# Editing a minibinder against a HutD family protein

The starting design is a 77-residue minibinder, and the model cannot settle on where it sits on its target, a HutD family protein from Actinomycetota. All structures and outcomes here are computed, not measured by experiment.

Target sequence: MQLLLRSPARVRDAATDGTASVEVAASPDSPARERWLWDVRLESSAAPMTDAMDAVSLEVSGAGRGIHFVNARFDASVITAEIRVEILTAPADLRRPEGEIWVAIIEAGELHDGSFTVRAGDVLVWEGDDPLSVALRPTGHDPVQLAVVKLGRRDGKVLRWVP

Starting design: MRRRERLELARQLYNALADRFEELARRGVRRLYLERTPRPGSDTVIITLEYERGGRVEVVFEDDRIRVREFPGRRRR

Here is the predicted structure of the unmutated complex.
């Protein structure tokens, strides 16, 4: 895994405020382009669609303090998106298609991804030249709960999360 | 059944299974997951139970249907 994001503020916001919205990851803004390609947020409600974007949402209830949503918003003329939420107690092998960005949000439990030990509130991101095969190994007593947002380009080319 | 109602039913089923995951795990379920893949003109939701000894069950919510698909696994000694 190439990127681990840790943020106590993100975990606190997702867990404590029914109206909170926490950005997990987003494509860079460009004033010259004036449009969003995609973002991923933890929010208290499902994302509404707008004329400029499409959206996909799934409810996540692993934090123990209420129900919140993983929301992906994206320009569907360019971006494809899929969300998966899961609970596991045994190792899982994931295979990322070349050219996709995967954003994994740990909601509960603890696991090792081959590079990092991660827990609730942590986010793992794979993109570009990162490994395509990912082995997730639960390391604690409790089931691991996570959400994975999978982003790709509609034309099948490489989607990059560039600065 | 409308798309919104179908998604809500899928969410309710997933949450009910997730709330009982410890029981499912004792019965051999190693993973429970829900996938949503929106496409133009289509919005498919699939709930999957994977078993430790192999095999899986999928509950597929698409169009006006709810379908159950079973994939037998190979048992290992």
């Amino acid at each position: 895994m190439q990127l681990l994001l840790r943020s106590p503020a993100r975990v606190r916001d997702a867990a404590t405020d029914g109206t909170a919205s926490v950005e997990v990851a987003a494509s860079p803004d460009s004033p010259a382009r004036e449009r969003w390609l995609w973002d991923v947020r933890l929010e208290s409600s499902a994302a509404p669609m707008t004329d400029a974007m499409d959206a996909v949402s799934l409810e996540v209830s692993g934090a123990g303090r209420g129900i919140h949503f993983v929301n992906a918003r994206f320009d569907a003329s360019v971006i494809t998106a899929e969300i998966r939420v899961e609970i596991l107690t045994a190792p899982a092998d994931l295979r990322r298609p070349e050219g996709e960005i995967w954003v994994a949000i740990i909601e509960a439990g603890e696991l090792h991804d081959g590079s990092f030990t991660v827990r609730a509130g942590d986010v793992l991101v794979w993109e570009g030249d990162d490994p395509l095969s990912v082995a997730l190994r639960p390391t604690g007593h409790d089931p691991v709960q996570l959400a994975v947002v999978k982003l790709g380009r509609r034309d099948g080319k490489v989607l990059r999360w560039v600065p | 059944m409308r798309r919104r109602e179908r998604l809500e039913l899928a969410r309710q089923l997933y949450n009910a299974l997730a709330d009982r995951f410890e029981e499912l795990a004792r019965r051999g379920v190693r993973r429970l997951y829900l996938e949503r893949t929106p496409r133009p003109g289509s919005d498919t939701v699939i709930i999957t139970l994977e078993y430790e000894r192999g095999g899986r069950v999928e509950v597929v919510f698409e169009d006006d249907r709810i379908r159950v698909r079973e994939f037998p696994g190979r048992r290992r000694r």

Each variant carries one edit to the binder and is compared with the parent sequence, the best design up to that point.

## 1. R31->K

Judged against the parent sequence, the R31->K variant's predicted hold on the target is looser. The edit keeps a positive charge in the binder's first strand but trades a guanidinium group for an amine. Neither version docks reliably, so no contact explains the difference.

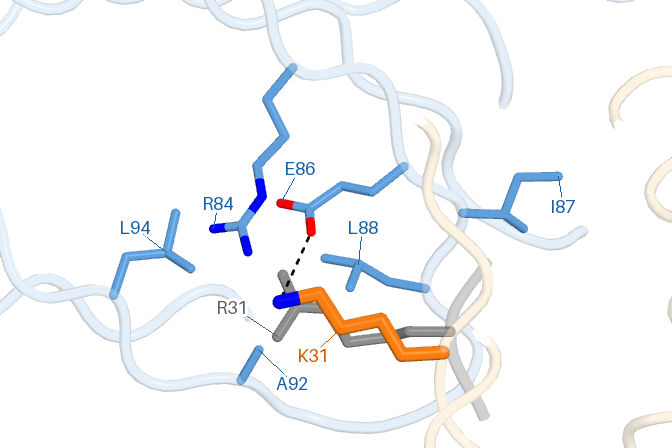
Close-up of R31->K near target R84, E86 and L88, with the old side chain gray, the new one orange and target residues blue. In every panel, a dashed line is a polar contact in that particular model; the text follows the consensus of the predictions, so the two can differ.

## 2. P38->H

The predicted outcome of P38->H is a loss of binding. Histidine is larger and more polar than proline and frees the backbone of this binder loop. The binder's placement remains uncertain, leaving the cause open.

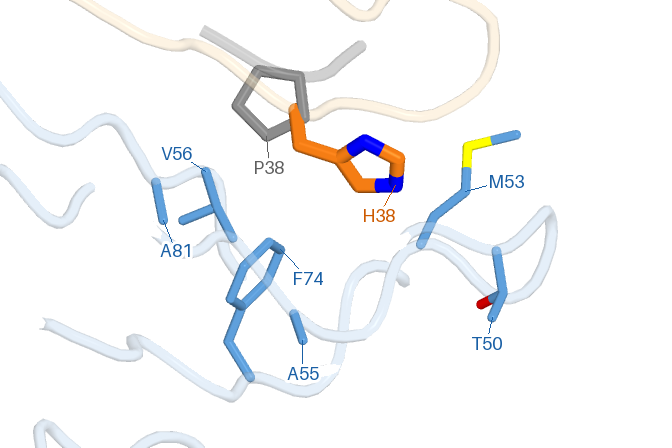
P38->H with target M53, V56 and F74.

## 3. L34->G

In this model, L34->G appears to leave the binder worse at binding. Glycine removes a hydrophobic side chain from the first strand and generally destabilizes sheets. That may be the cost, though there is no dependable pose to check it against.

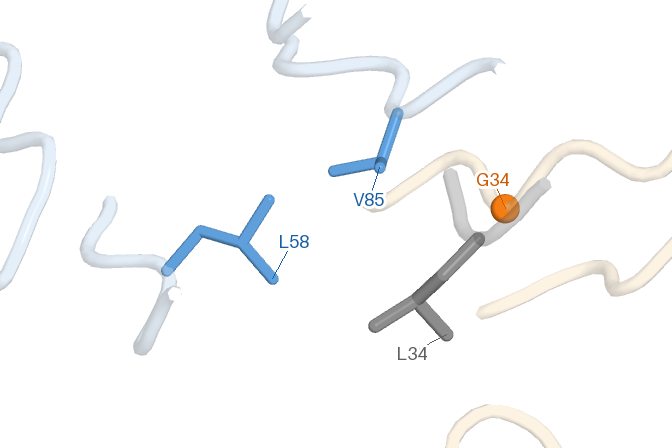
L34->G with target L58 and V85.

## 4. Y14->L

The Y14->L variant's computed hold is looser than that of the parent sequence. The binder's first helix gives up an aromatic ring and a hydroxyl, but neither design has a settled interface in which to trace the effect.

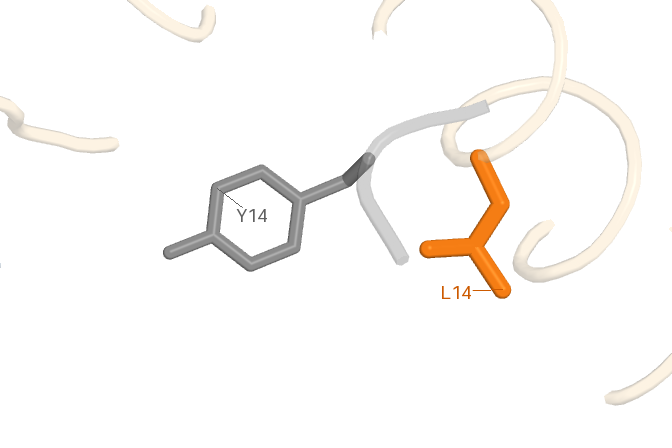
Y14->L, with the old binder laid onto the new pose and no target residue close enough to draw.

## 5. L32->Y

The expected result of L32->Y is weaker binding. A bulky aromatic replaces leucine in the first strand, and the binder still finds no convincing site. The starting design remains the parent sequence.

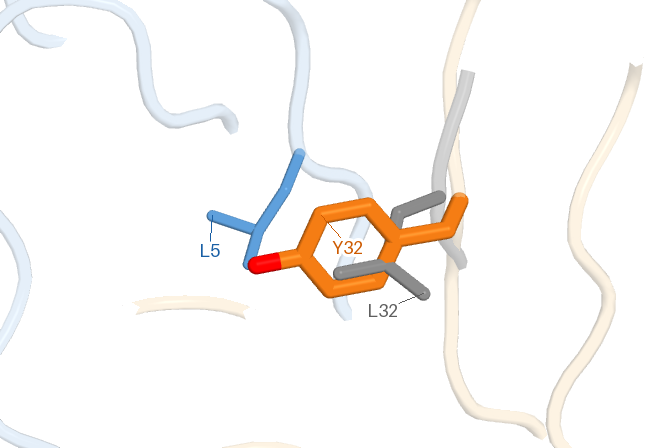
L32->Y near target L5, with the old binder laid onto the new pose.

## 6. R36->Y

In this model, R36->Y makes the binder better at binding, and a defined pose emerges. Binder Y36, in the first strand, rests against target V56 and forms a backbone-to-backbone hydrogen bond with target I83, as paired strands do. Tyrosine favors sheet structure and probably suits this nonpolar spot better than a charged arginine. The edit is carried forward.

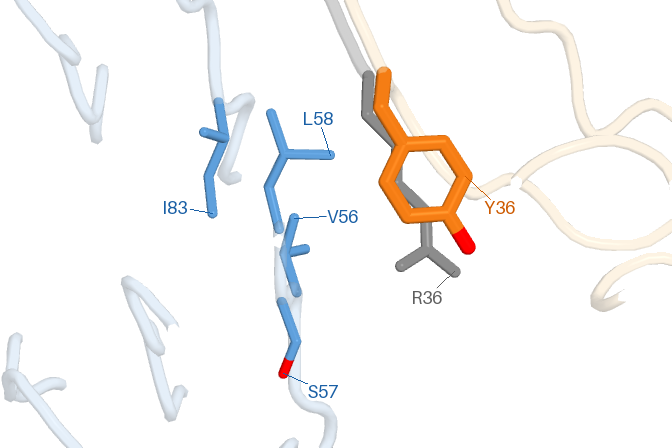
R36->Y with target V56, S57, L58 and I83.

## 7. T37->R

Against the new parent sequence, the T37->R variant's predicted hold is firmer. Threonine at this strand position only grazes target E82, whereas arginine lies along it and forms a salt bridge. Longer reach and a complementary charge plausibly account for the gain, and R37 is kept.

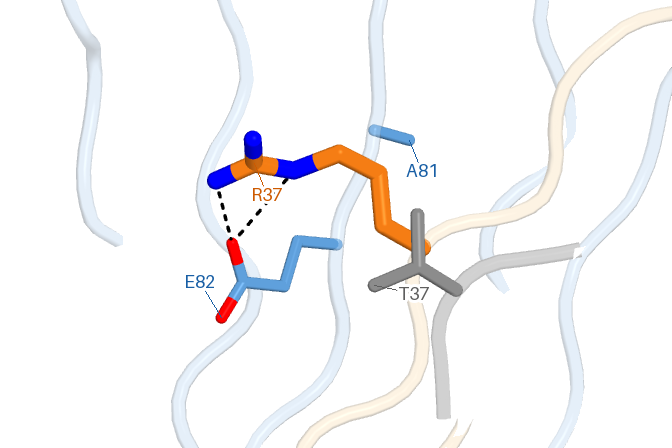
T37->R with target A81 and E82.

## 8. P38->D

The computed outcome of P38->D is a loss of binding. The binder's loop proline leans on target V56. Aspartate instead meets target F74 and makes a backbone hydrogen bond with target A81, yet these contacts do not compensate. Since histidine also fared worse, proline's rigid, nonpolar ring may be what this loop needs.

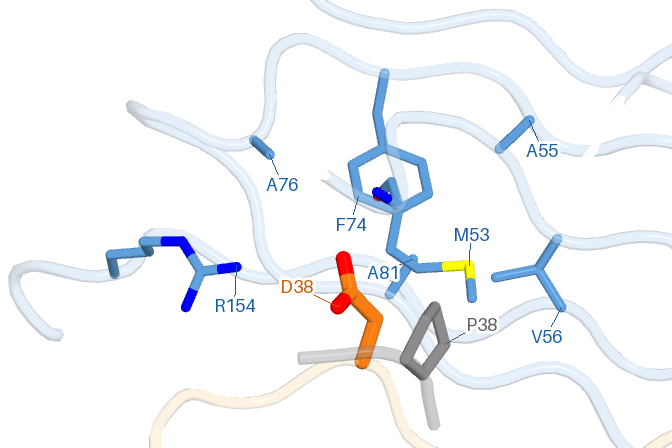
P38->D with target M53, V56, F74 and A81.

## 9. E35->R

In this model, E35->R leaves the binder far worse at binding. E35, in the binder's first strand, lies against target R84 and forms a salt bridge with it, despite sitting near the like-charged target E82. With arginine there, the defined pose is lost. Turning attraction to R84 into repulsion likely outweighs any benefit near E82.

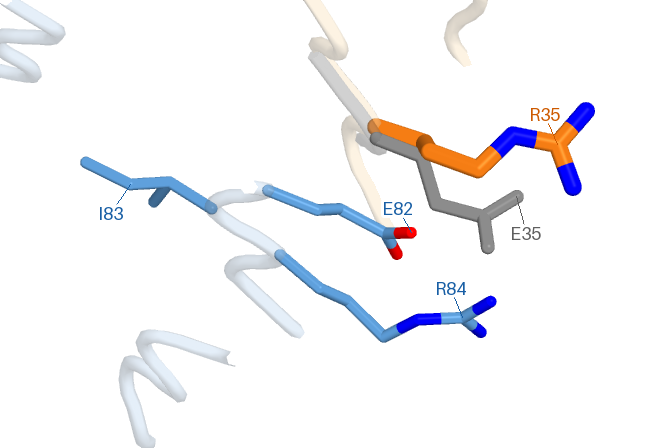
E35->R with target E82, I83 and R84.

## 10. Y14->S

The Y14->S variant's predicted hold is far looser than that of the parent sequence. Tyrosine reaches from the binder's helix to cover target V85, and with serine the binder no longer docks reliably. Serine retains a hydroxyl but has neither the reach nor the nonpolar surface, which suggests that the ring matters.

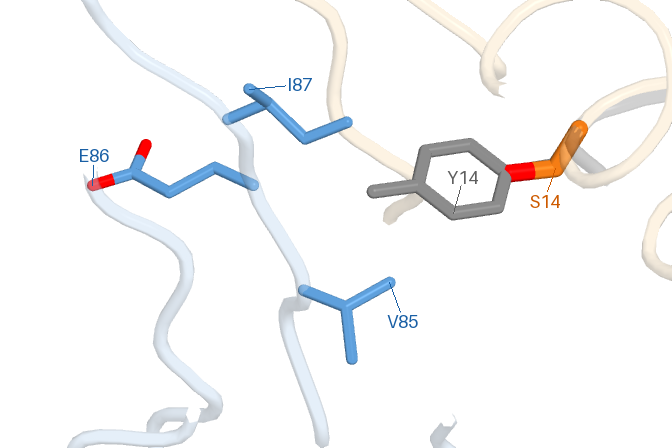
Y14->S laid onto the earlier design's pose, with target V85, E86 and I87.

## 11. L32->M

The predicted outcome of L32->M is no real change in binding. Both residues make the same backbone hydrogen bond with target I87, and binder R30 gains one to the backbone of target P91. A main-chain contact can plausibly tolerate a similar side chain, although the bulkier tyrosine fared worse in the starting design. L32 stays.

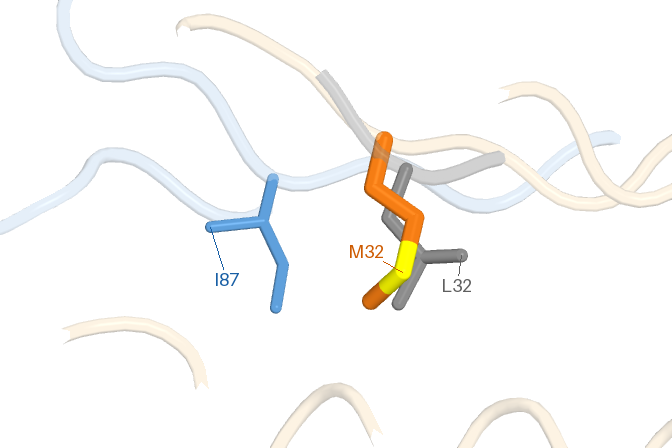
L32->M with target I87.

## 12. R11->P

In this model, R11->P leaves the binder much worse at binding. Arginine in the binder's first helix lies against target L58, while the proline variant has no dependable pose. Proline lacks the backbone NH that a helix needs, so it probably distorts the helix as well as removing that contact.

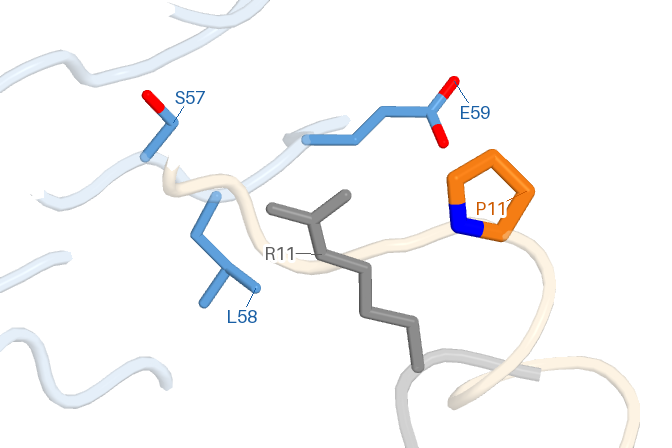
R11->P laid onto the earlier design's pose, with target S57, L58 and E59.

## 13. R11->Q

Judged against the parent sequence, the R11->Q variant's predicted hold is far firmer. In place of arginine's contact with target L58, glutamine sits against target E59 and hydrogen-bonds to its backbone. Unlike proline, glutamine is comfortable in a helix, and its shorter, neutral side chain seems well placed to reach the target's main chain. The edit is carried forward.

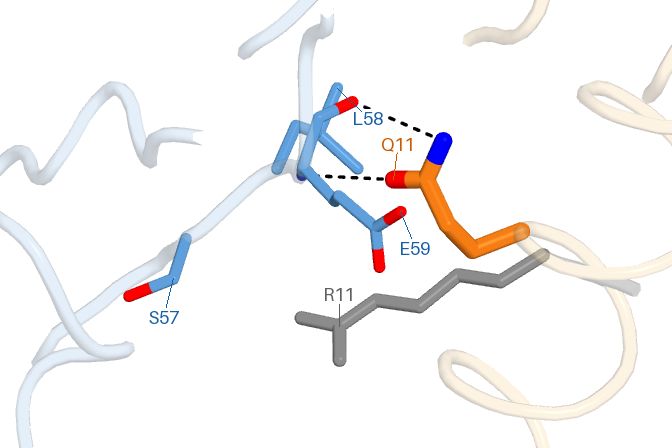
R11->Q with target S57, L58 and E59.

## 14. D63->P

The computed outcome of D63->P is a gain in binding. Neither residue in this binder loop touches the target consistently, but new contacts appear elsewhere: binder L7 with target M49, binder L34 with target V85, and binder P38 with target M53. The effect looks indirect, perhaps through a stiffer loop that steadies the fold. P63 joins the parent sequence.

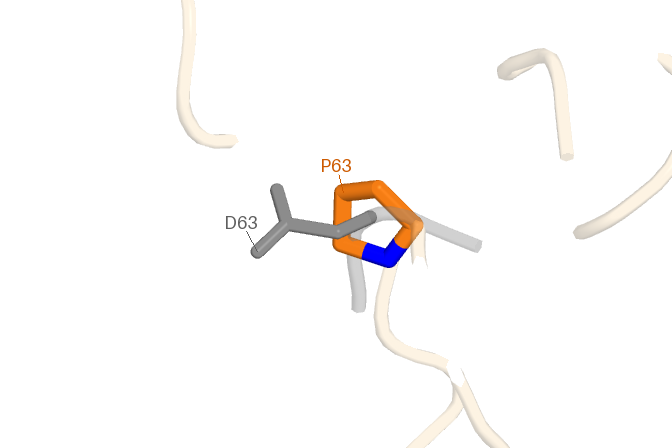
D63->P, with no target residue close enough to draw.

## 15. N15->E

In this model, N15->E appears to leave the binder worse at binding. Asparagine on the binder's helix hydrogen-bonds to target E59. Glutamate loses that bond and puts a negative charge beside another, which is likely unfavorable. A new contact between binder Q11 and target L58 does not make up for it.

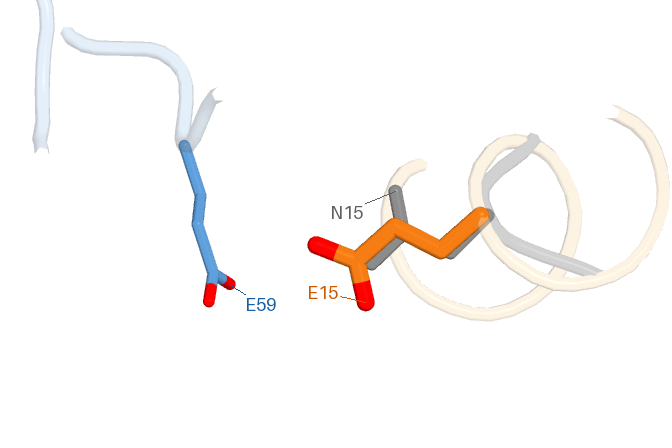
N15->E with target E59.

## 16. R31->H

The R31->H variant's predicted hold is neither firmer nor looser than that of the parent sequence. Arginine forms a salt bridge with target E86 and touches target L88 and A92, but also sits near the positive target R84. Histidine hydrogen-bonds to E86 and lies against E86 and L88.

Losing the salt bridge may be balanced by easing the repulsion. Charge alone seems not to decide this position, since lysine fared worse in the starting design. R31 is retained.

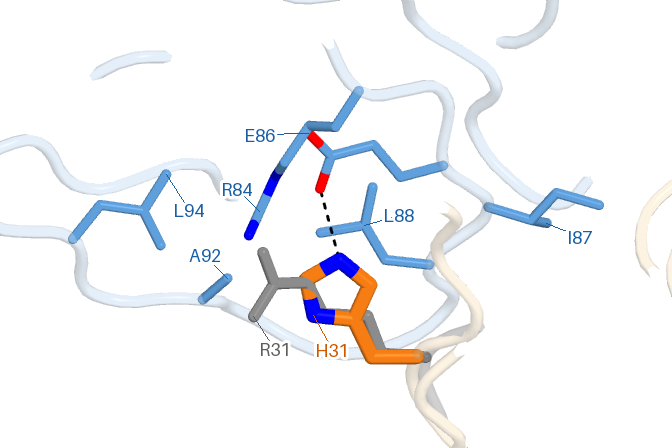
R31->H with target R84, E86, L88 and A92.

## 17. Y14->W

The predicted outcome of Y14->W is a large loss of binding. In the parent sequence, tyrosine covers target V85 and hydrogen-bonds to the backbone of target E86. Tryptophan spreads across V85, E86 and I87 but lacks that bond. The binder also loses its contacts from R4 to target M49, N15 to target E59, and L34 to target V85.

The larger ring may push the helix out of place. As leucine and serine also fared worse, the position seems to need tyrosine's particular size and hydroxyl placement.

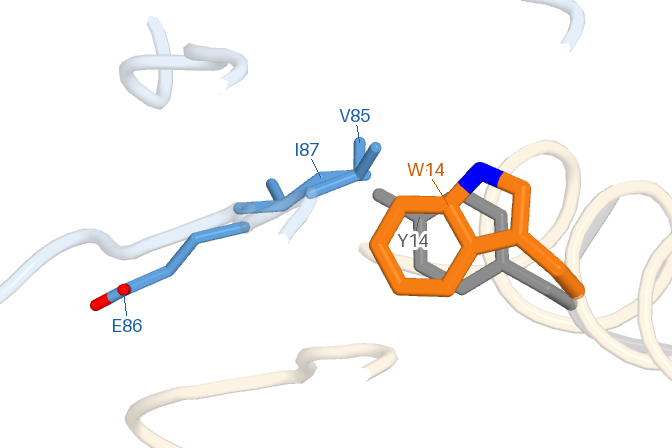
Y14->W with target V85, E86 and I87.

## 18. N15->Q

In this model, N15->Q weakens binding. Glutamine keeps the amide but is one carbon longer, and it merely brushes target S61 instead of bonding to target E59. Binder R3 also loses contact with target M53, and binder R4 and L7 with target M49. Both longer replacements at this position miss the E59 bond, suggesting that asparagine's length matters.

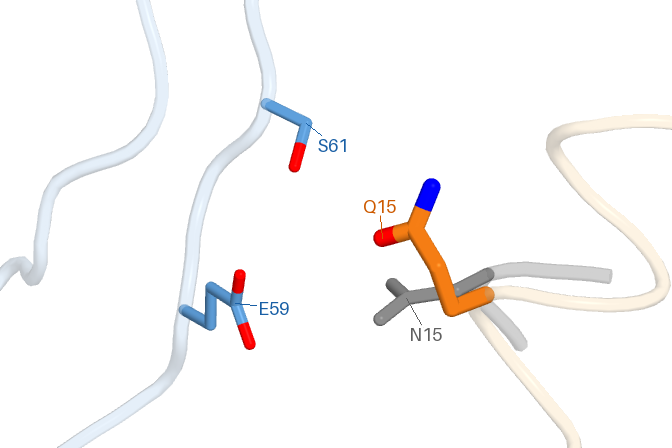
N15->Q with target E59 and S61.

## 19. A18->V

The A18->V variant's computed hold is about the same as that of the parent sequence. Alanine on the binder's helix only skims target I87, while valine sits snugly against it, and binder L32 gains contact with I87 too. The added packing brings no clear benefit, perhaps because valine is less suited to a helix. A18 stays.

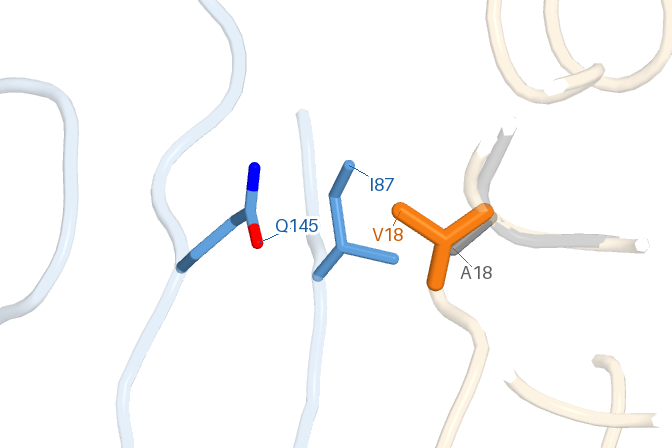
A18->V with target I87 and Q145.

## What the predictions favor

The best design is the variant from section 14, carrying R11->Q + R36->Y + T37->R + D63->P. It is predicted to bind far better than the starting design, with a confidently modelled interface.

Final design: MRRRERLELAQQLYNALADRFEELARRGVRRLYLEYRPRPGSDTVIITLEYERGGRVEVVFEPDRIRVREFPGRRRR

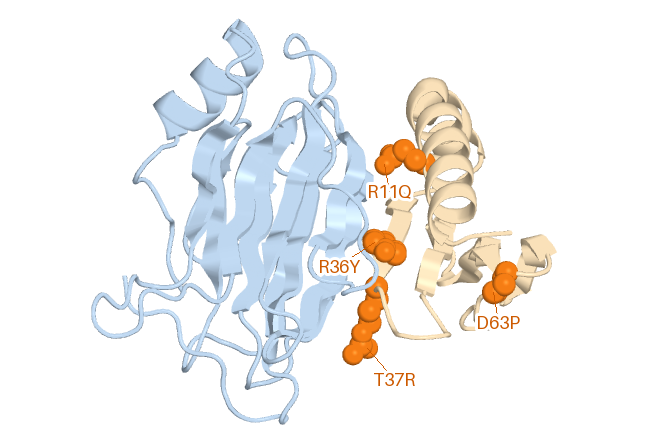
The whole final complex, with the target pale blue, the binder pale orange and side chains that differ from the start as orange spheres.

The predictions favor a binder that pairs a strand with the target's own and lays a helix alongside. Binder R30, L32, L34 and Y36 make backbone hydrogen bonds with target T89, I87, V85 and I83, respectively.

Nonpolar side chains suit the adjoining surface: binder L34 against target L58 and V85, Y36 against M49, V56 and I83, and P38 against M53 and V56. From the helix, binder L7 meets target M49 and L58, and binder F21 meets target I87, T89 and P143, though neither binder position was varied.

The charged target residues favor complementary partners on the strand: an acid at binder 35 beside target R84, arginine at 37 beside target E82, and arginine or histidine at 31 beside target E86. Of these pairs, only R31 with E86 is a salt bridge in the final model.

On the helix, the predictions favor precisely sized hydrogen bonders: glutamine at 11 for the target's E59 backbone, asparagine at 15 for E59, and tyrosine at 14 for V85 and the E86 backbone. Away from the interface, proline is favored at binder loop position 63.

The changes to avoid in the binder are proline at helix position 11, glycine at strand position 34, a bulky aromatic at 32, charge reversal at 35, a longer or acidic side chain at 15, and replacement of Y14 or P38. More contact alone, as with tryptophan at 14 or valine at 18, does not ensure better predicted binding.